Engineer: The target is a helix-turn-helix transcriptional regulator from Bacilli, possibly a single domain of it: MSKAFNRLKGLRAEREMTQADMAQLLGMTTATYRRKENGQRSFTLQDVAKAQQVLGIDPQYYFFYKFSNRTVTSDEQPA

The starting binder is a nanobody, numbered sequentially along its chain: QVQLQESGGGLVQAGGSLRLSCAASGNTFSINAMGWYRQAPGKEREFVAAITSRGRTSYADSVKGRFTISRDNAKNTVYLQMNSLKPEDTAVYYCASINLDYWGQGTQVTVSS

Co-folded model of the target and the binder:
């Protein structure tokens, strides 16, 4: 639960899409999408590619940022 | 167990309009997201538009504002209204389920200059 994809939640709100709409566009069940969006299950690279194709979104901004922002980096900022 | 049949393709002058239809038969249409894809000669197949069972839509940047996807769940049919057509829209247009398990045979759209 601690690793939610909040940028995807924002996208859904902006485009007036439910979790069910997102799940359909990504080819998964609503329950699976909800778990992935909430960080309880990982998105696959295939999921990311589909999102880029169908939603036209930047994978770095919506998916990969979590690994850049949540790991210790060479910028030396304390956690 | 789902069959998809496109229709409505043809030859049209640049600036014109065309409406494609995709009729689905078989198990169920209303619970799946559907989409349109196209392939021009010598190019890779590309996404055009998608619609969810609840009617939410998504479009490729190249067609936004000119194309409109819609659906009629009672008829198990998806439509693509194409306005302001350009020669670069010339392609075979395919209807497909969004998970790509089912595809139609395609319909040719040719836009003359």

How does it sit?

Analyst: The structures are computed, and every change in binding is a prediction, not a measurement. The binder's CDR2 lies along the target helix carrying Asp21, Gln24 and Leu25. Binder Thr52 hydrogen-bonds to Asp21 and Ser53 to Gln24, while Arg54 and Arg56 form salt bridges with target Asp21 and Glu16, respectively. Ala33 in CDR1 rests against Gln24, and Ile98 in CDR3 against Leu25. On another target helix, Lys50 bonds to the Ile98 backbone, Gln53 and Val54 meet framework Phe47, and the Val54 backbone bonds to binder Ser58.

Engineer: The first trial is Arg54Thr, replacing the binder arginine that pairs with target Asp21. Is that positive, negative or null for affinity?

Analyst: Negative, by the prediction. Threonine hydrogen-bonds to Asp21, but the salt bridge and close packing are gone, and a short neutral side chain probably cannot make up for them. The starting design remains the current lead.

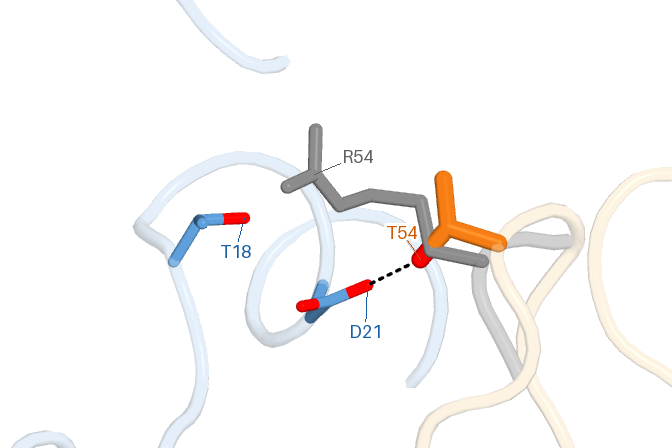
Arg54Thr near target Thr18 and Asp21, with the old side chain gray, the new one orange and target residues blue. Throughout, dashed lines are the polar contacts of just the one model drawn; the description keeps to bonds found in a majority of the models.

Engineer: Arg54Tyr replaces the same salt-bridging arginine. Can you tell me whether it damages the interface?

Analyst: No, it is predicted to benefit binding. The tyrosine lies against target Ala20, Asp21 and Gln24. Broad contact between ring and helix seems to be worth more than the charge pair. Tyr54 goes into the current lead.

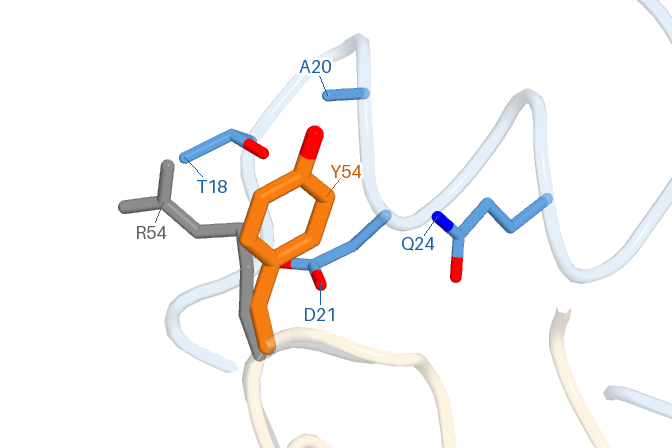
Arg54Tyr with target Thr18, Ala20, Asp21 and Gln24.

Engineer: Binder Ile31, in CDR1, bonds to target Gln24 through its backbone. Would an Ile31Arg variant lose grip?

Analyst: No, its predicted grip stays about the same. Arginine keeps the backbone bond and adds no contact, so the side chain probably matters little here. The current lead keeps Ile31.

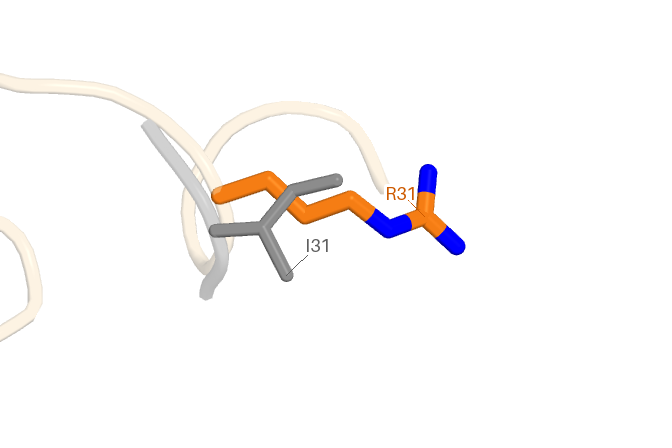
Ile31Arg, with no target residue close enough to be drawn.

Engineer: Binder Ile98 touches target Leu25 and Val54, and its backbone bonds to Lys50. Could Ile98Leu boost affinity?

Analyst: No, predicted binding falls a great deal. Leucine keeps the Leu25 contact and the backbone bond but loses Val54. The two side chains are equal in size, so the position of the branch may decide the fit. Ile98 stays.

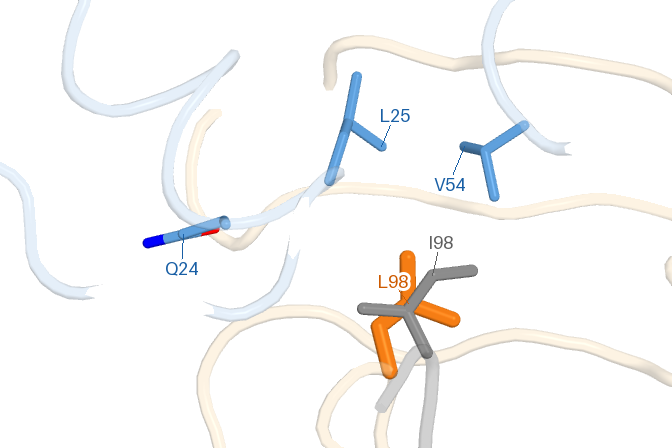
Ile98Leu with target Gln24, Leu25 and Val54.

Engineer: Binder Ser53 hydrogen-bonds to target Gln24 through both backbone and side chain. How do you rate Ser53Lys?

Analyst: Strongly negative, as predicted affinity goes. The variant has no reliable modelled placement on the target, so I cannot describe new contacts. Presumably a long, charged lysine cannot reproduce the close bonding of serine's hydroxyl. The edit is dropped.

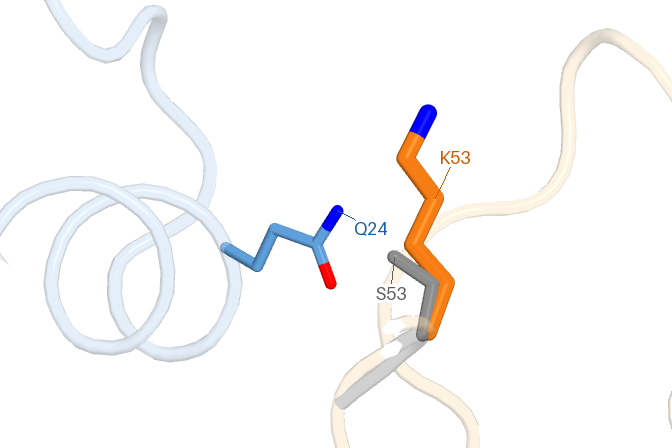
Ser53Lys beside target Gln24.

Engineer: Binder Ser58 hydrogen-bonds to the backbone of target Val54. Does Ser58Leu damage the interface?

Analyst: Yes, binding is expected to suffer badly, and the complex can no longer be modelled with confidence. Leucine has no hydroxyl for that bond and may be too bulky so near the target's backbone. Ser58 stays.

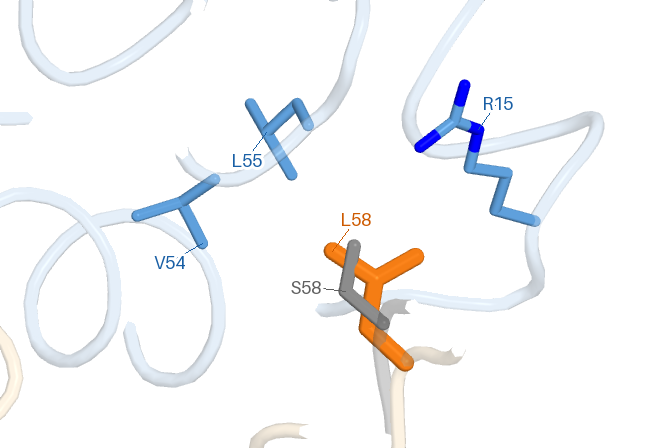
Ser58Leu with target Arg15, Val54 and Leu55.

Engineer: Binder Ala33 rests against target Gln24. If the Ala33Val variant were made, would it lose grip?

Analyst: Yes, its grip is predicted to loosen sharply, and no dependable binding arrangement emerges. Valine adds just two methyl groups, which suggests there is little spare room beside Gln24. The current lead keeps alanine.

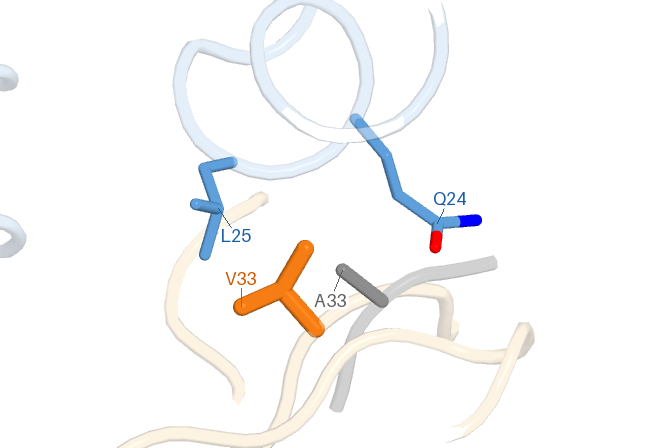
Ala33Val with target Gln24 and Leu25.

Engineer: In the current lead, Arg56 touches target Glu16, Met17 and Asp21 and bonds to the Glu16 backbone. Could Arg56Lys strengthen binding?

Analyst: Yes, it is predicted to. Lysine keeps the backbone bond and the Asp21 contact. It touches less of the target, so the contacts don't explain the gain, though its slimmer tip may fit more easily. Lys56 joins Tyr54 in the current lead.

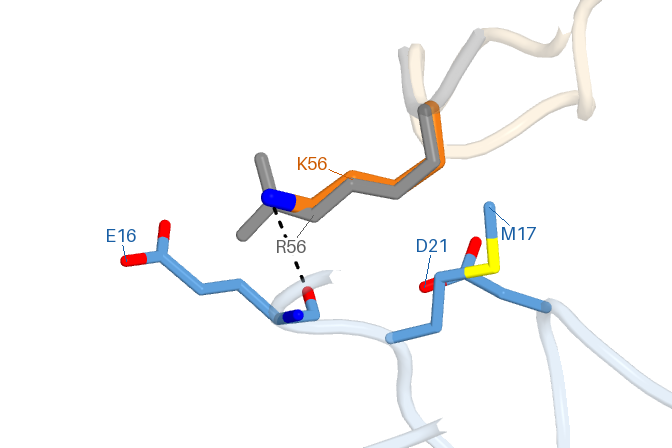
Arg56Lys with target Glu16, Met17 and Asp21.

Engineer: Ser58Tyr replaces the binder serine bonded to the backbone of target Val54. Positive, negative or null?

Analyst: Very negative, by the prediction. Tyrosine gives up that bond, reaches target Met17 and Leu25, and hydrogen-bonds to Asp21. Binder Tyr54 and Lys56 also gain polar links to Asp21, but Thr52 loses its hold on Asp21 and Leu25. As with leucine, bulk at 58 seems to disturb the fit, despite the new contacts. Ser58 stays.

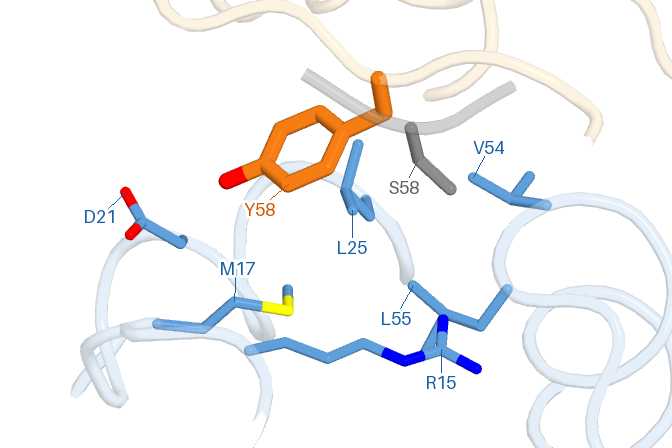
Ser58Tyr with target Arg15, Met17, Asp21, Leu25, Val54 and Leu55.

Engineer: Binder Ala50, in CDR2, only grazes target Leu25 and Val54. Would Ala50Val harm the interface?

Analyst: Yes, binding is expected to suffer greatly. Valine does press against Leu25, but its neighbours rearrange. Binder Tyr37 gains contact with Val54, Phe47 trades target Gln53 for Leu55, Thr52 leaves Gln24, and Ser58 loses its bond to Val54. The extra bulk probably shifts the binder on the target. Ala50 is retained.

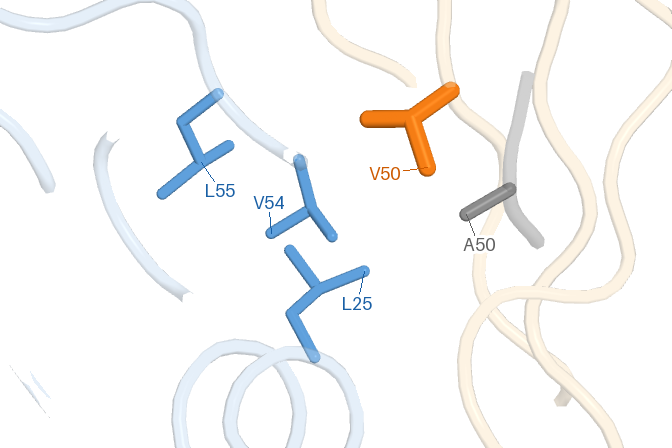
Ala50Val with target Leu25, Val54 and Leu55.

Engineer: Binder Asn99, in CDR3, has no lasting contact with the target. Would the Asn99Thr variant lose grip?

Analyst: No, its predicted grip tightens. Threonine hydrogen-bonds to the backbone of target Gln24, so its hydroxyl appears better placed than the asparagine amide. The current lead now carries Tyr54, Lys56 and Thr99.

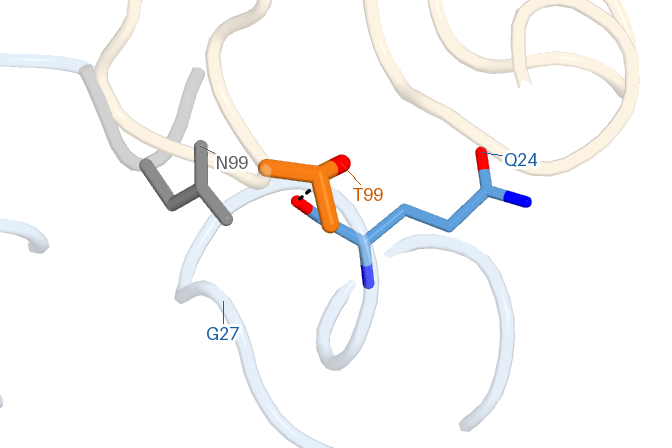
Asn99Thr with target Gln24 and Gly27.

Engineer: Binder Tyr54 covers target Ala20, Asp21 and Gln24. Could Tyr54Lys boost affinity?

Analyst: No, computed affinity drops steeply. Lysine only brushes Asp21, and a new contact between binder Thr99 and target Gly27 does not compensate. Positive charge alone seems insufficient here: tyrosine and arginine both have flat groups to lay against the helix, which lysine and threonine lack. Tyr54 stays.

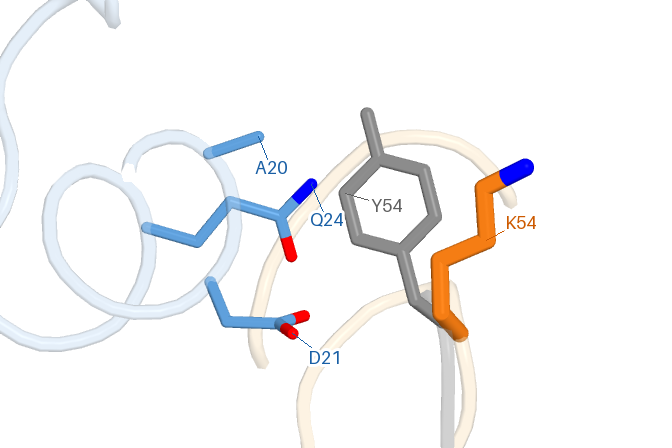
Tyr54Lys with target Ala20, Asp21 and Gln24.

Engineer: Binder Ile98 now rests on target Leu25, with its backbone still bonded to Lys50. What is your rating for Ile98Lys?

Analyst: The prediction is heavily negative, with no trustworthy model of the complex. A plausible cause is that it puts a positive charge against hydrophobic Leu25 and near the target's own Lys50. The edit is not kept.

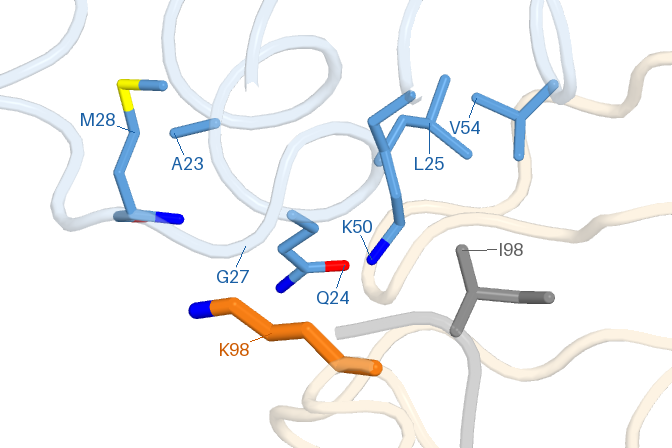
Ile98Lys laid onto the earlier design's pose, with target Ala23, Gln24, Leu25, Gly27, Met28, Lys50 and Val54.

Engineer: Binder Thr99 bonds to the backbone of target Gln24. Can you say whether Thr99Asp damages the interface?

Analyst: Yes, binding is predicted to suffer. Aspartate makes no steady contact with the target. The partner is probably a backbone carbonyl, which needs a hydrogen donor, and a charged carboxylate cannot supply one. Thr99 stays.

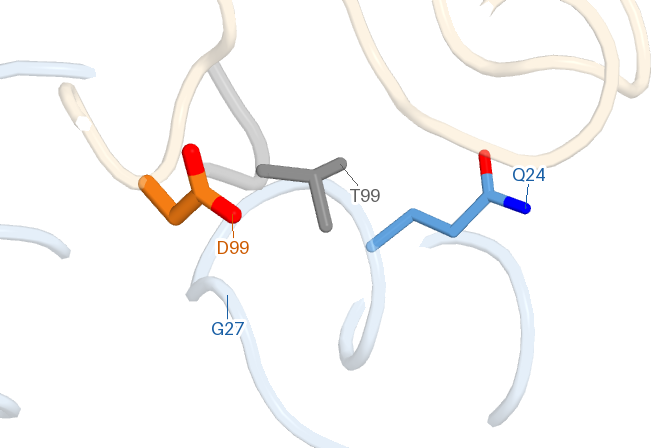
Thr99Asp with target Gln24 and Gly27.

Engineer: Ile98Phe replaces the binder isoleucine that touches target Leu25 and bonds to Lys50. Would that variant lose grip?

Analyst: Yes, its modelled grip loosens. The backbone bond survives, and the ring leans on target Lys50 and Val54 but leaves Leu25. Taken with leucine and lysine, this suggests the site prefers isoleucine's particular hydrophobic shape. The current lead is unchanged.

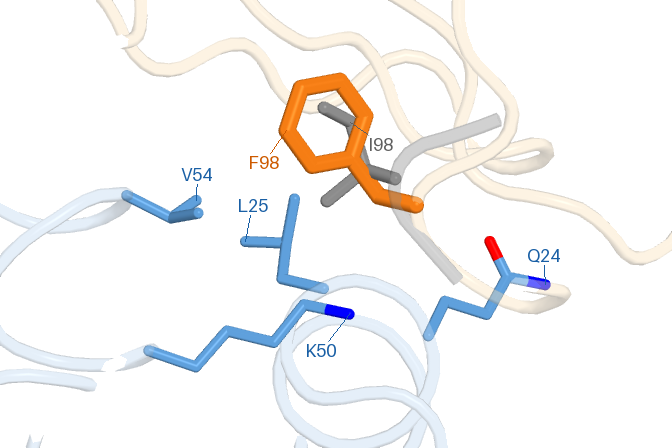
Ile98Phe with target Gln24, Leu25, Lys50 and Val54.

Engineer: In the current lead, Lys56 touches target Met17 and Asp21 and bonds to the Glu16 backbone. Could Lys56Val improve binding?

Analyst: No, a large loss is predicted. Valine still touches Met17 and Asp21, but the bond to Glu16 disappears. Lysine and arginine both offer a long reach and a positive, hydrogen-donating tip, which this acidic patch appears to need. Lys56 stays.

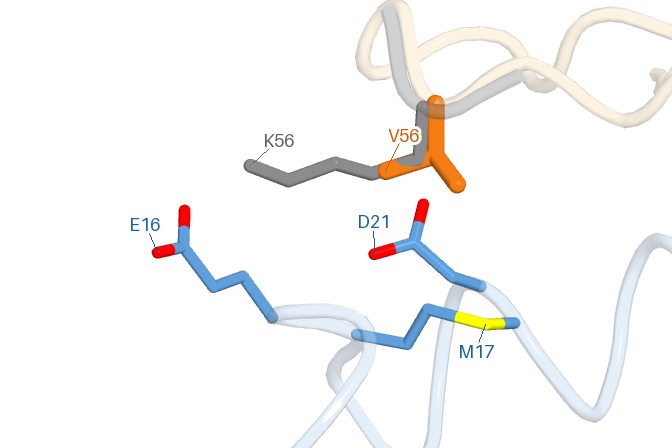
Lys56Val with target Glu16, Met17 and Asp21.

Engineer: Thr99Ser changes the binder residue bonded to the backbone of target Gln24. Positive, negative or null for affinity?

Analyst: Null, according to the prediction. Serine makes the same bond, which suggests that the hydroxyl does the work and threonine's methyl adds little. The current lead keeps Thr99.

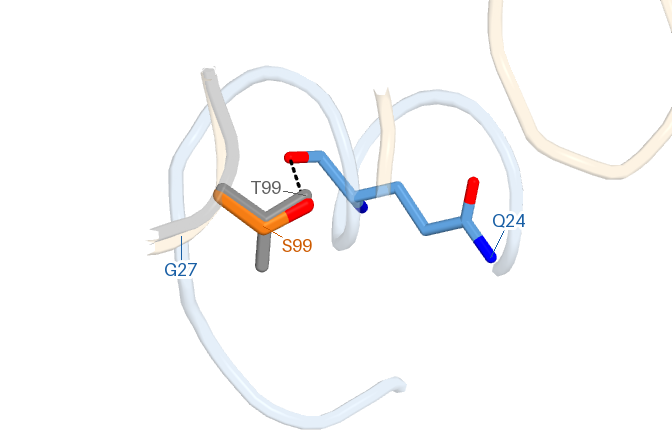
Thr99Ser with target Gln24 and Gly27.

Engineer: Thr99Ile replaces that same threonine, bonded to the Gln24 backbone. Does it damage the interface?

Analyst: Yes, binding is expected to suffer severely. Isoleucine only skims target Gln24 and Gly27, and the hydrogen bond is lost. It branches like threonine but is larger and has no hydroxyl, which again points to a need for a small donor. The edit is dropped.

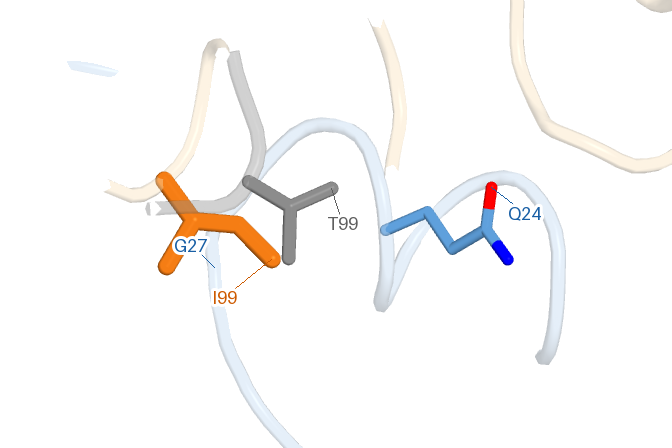
Thr99Ile with target Gln24 and Gly27.

Engineer: Which design comes out best overall?

Analyst: The one carrying Arg54Tyr, Arg56Lys and Asn99Thr, which is predicted to bind far better than the start: QVQLQESGGGLVQAGGSLRLSCAASGNTFSINAMGWYRQAPGKEREFVAAITSYGKTSYADSVKGRFTISRDNAKNTVYLQMNSLKPEDTAVYYCASITLDYWGQGTQVTVSS

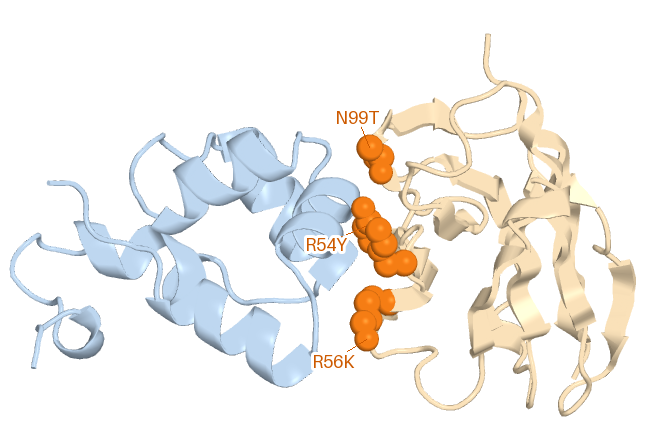
The whole final complex, with the target pale blue, the binder pale orange and the side chains that differ from the start as orange spheres.

Engineer: What does this target want from a binder?

Analyst: The final interface is modelled with confidence, and the predictions favor close coverage of the target helix from Ala20 to Leu25, with Gln24 as the hub. Gln24 meets binder Ala33, Ser53, Tyr54, Thr99 and the Ile31 backbone, while Thr52 holds Asp21 and Leu25. On the other helix, binder Tyr37 and Phe47 meet Gln53, and Asp101 pairs with Lys50, though no edit tests those binder residues or Thr52.

For side chains, the predictions favor a broad aromatic ring at binder position 54 and a long positive residue at 56, with lysine ahead of arginine. They favor isoleucine at 98 against target Leu25, and small hydroxyl residues at the hydrogen-bonding positions: serine at 53 and 58, and threonine or serine at 99. Position 31, which binds through its backbone, tolerates arginine.

They disfavor extra bulk at binder positions 33, 50, 53 and 58, even where it creates new contacts. They also count against threonine or lysine at 54, a short hydrophobic residue at 56, a reshaped or charged side chain at 98, and losing the hydroxyl at 99.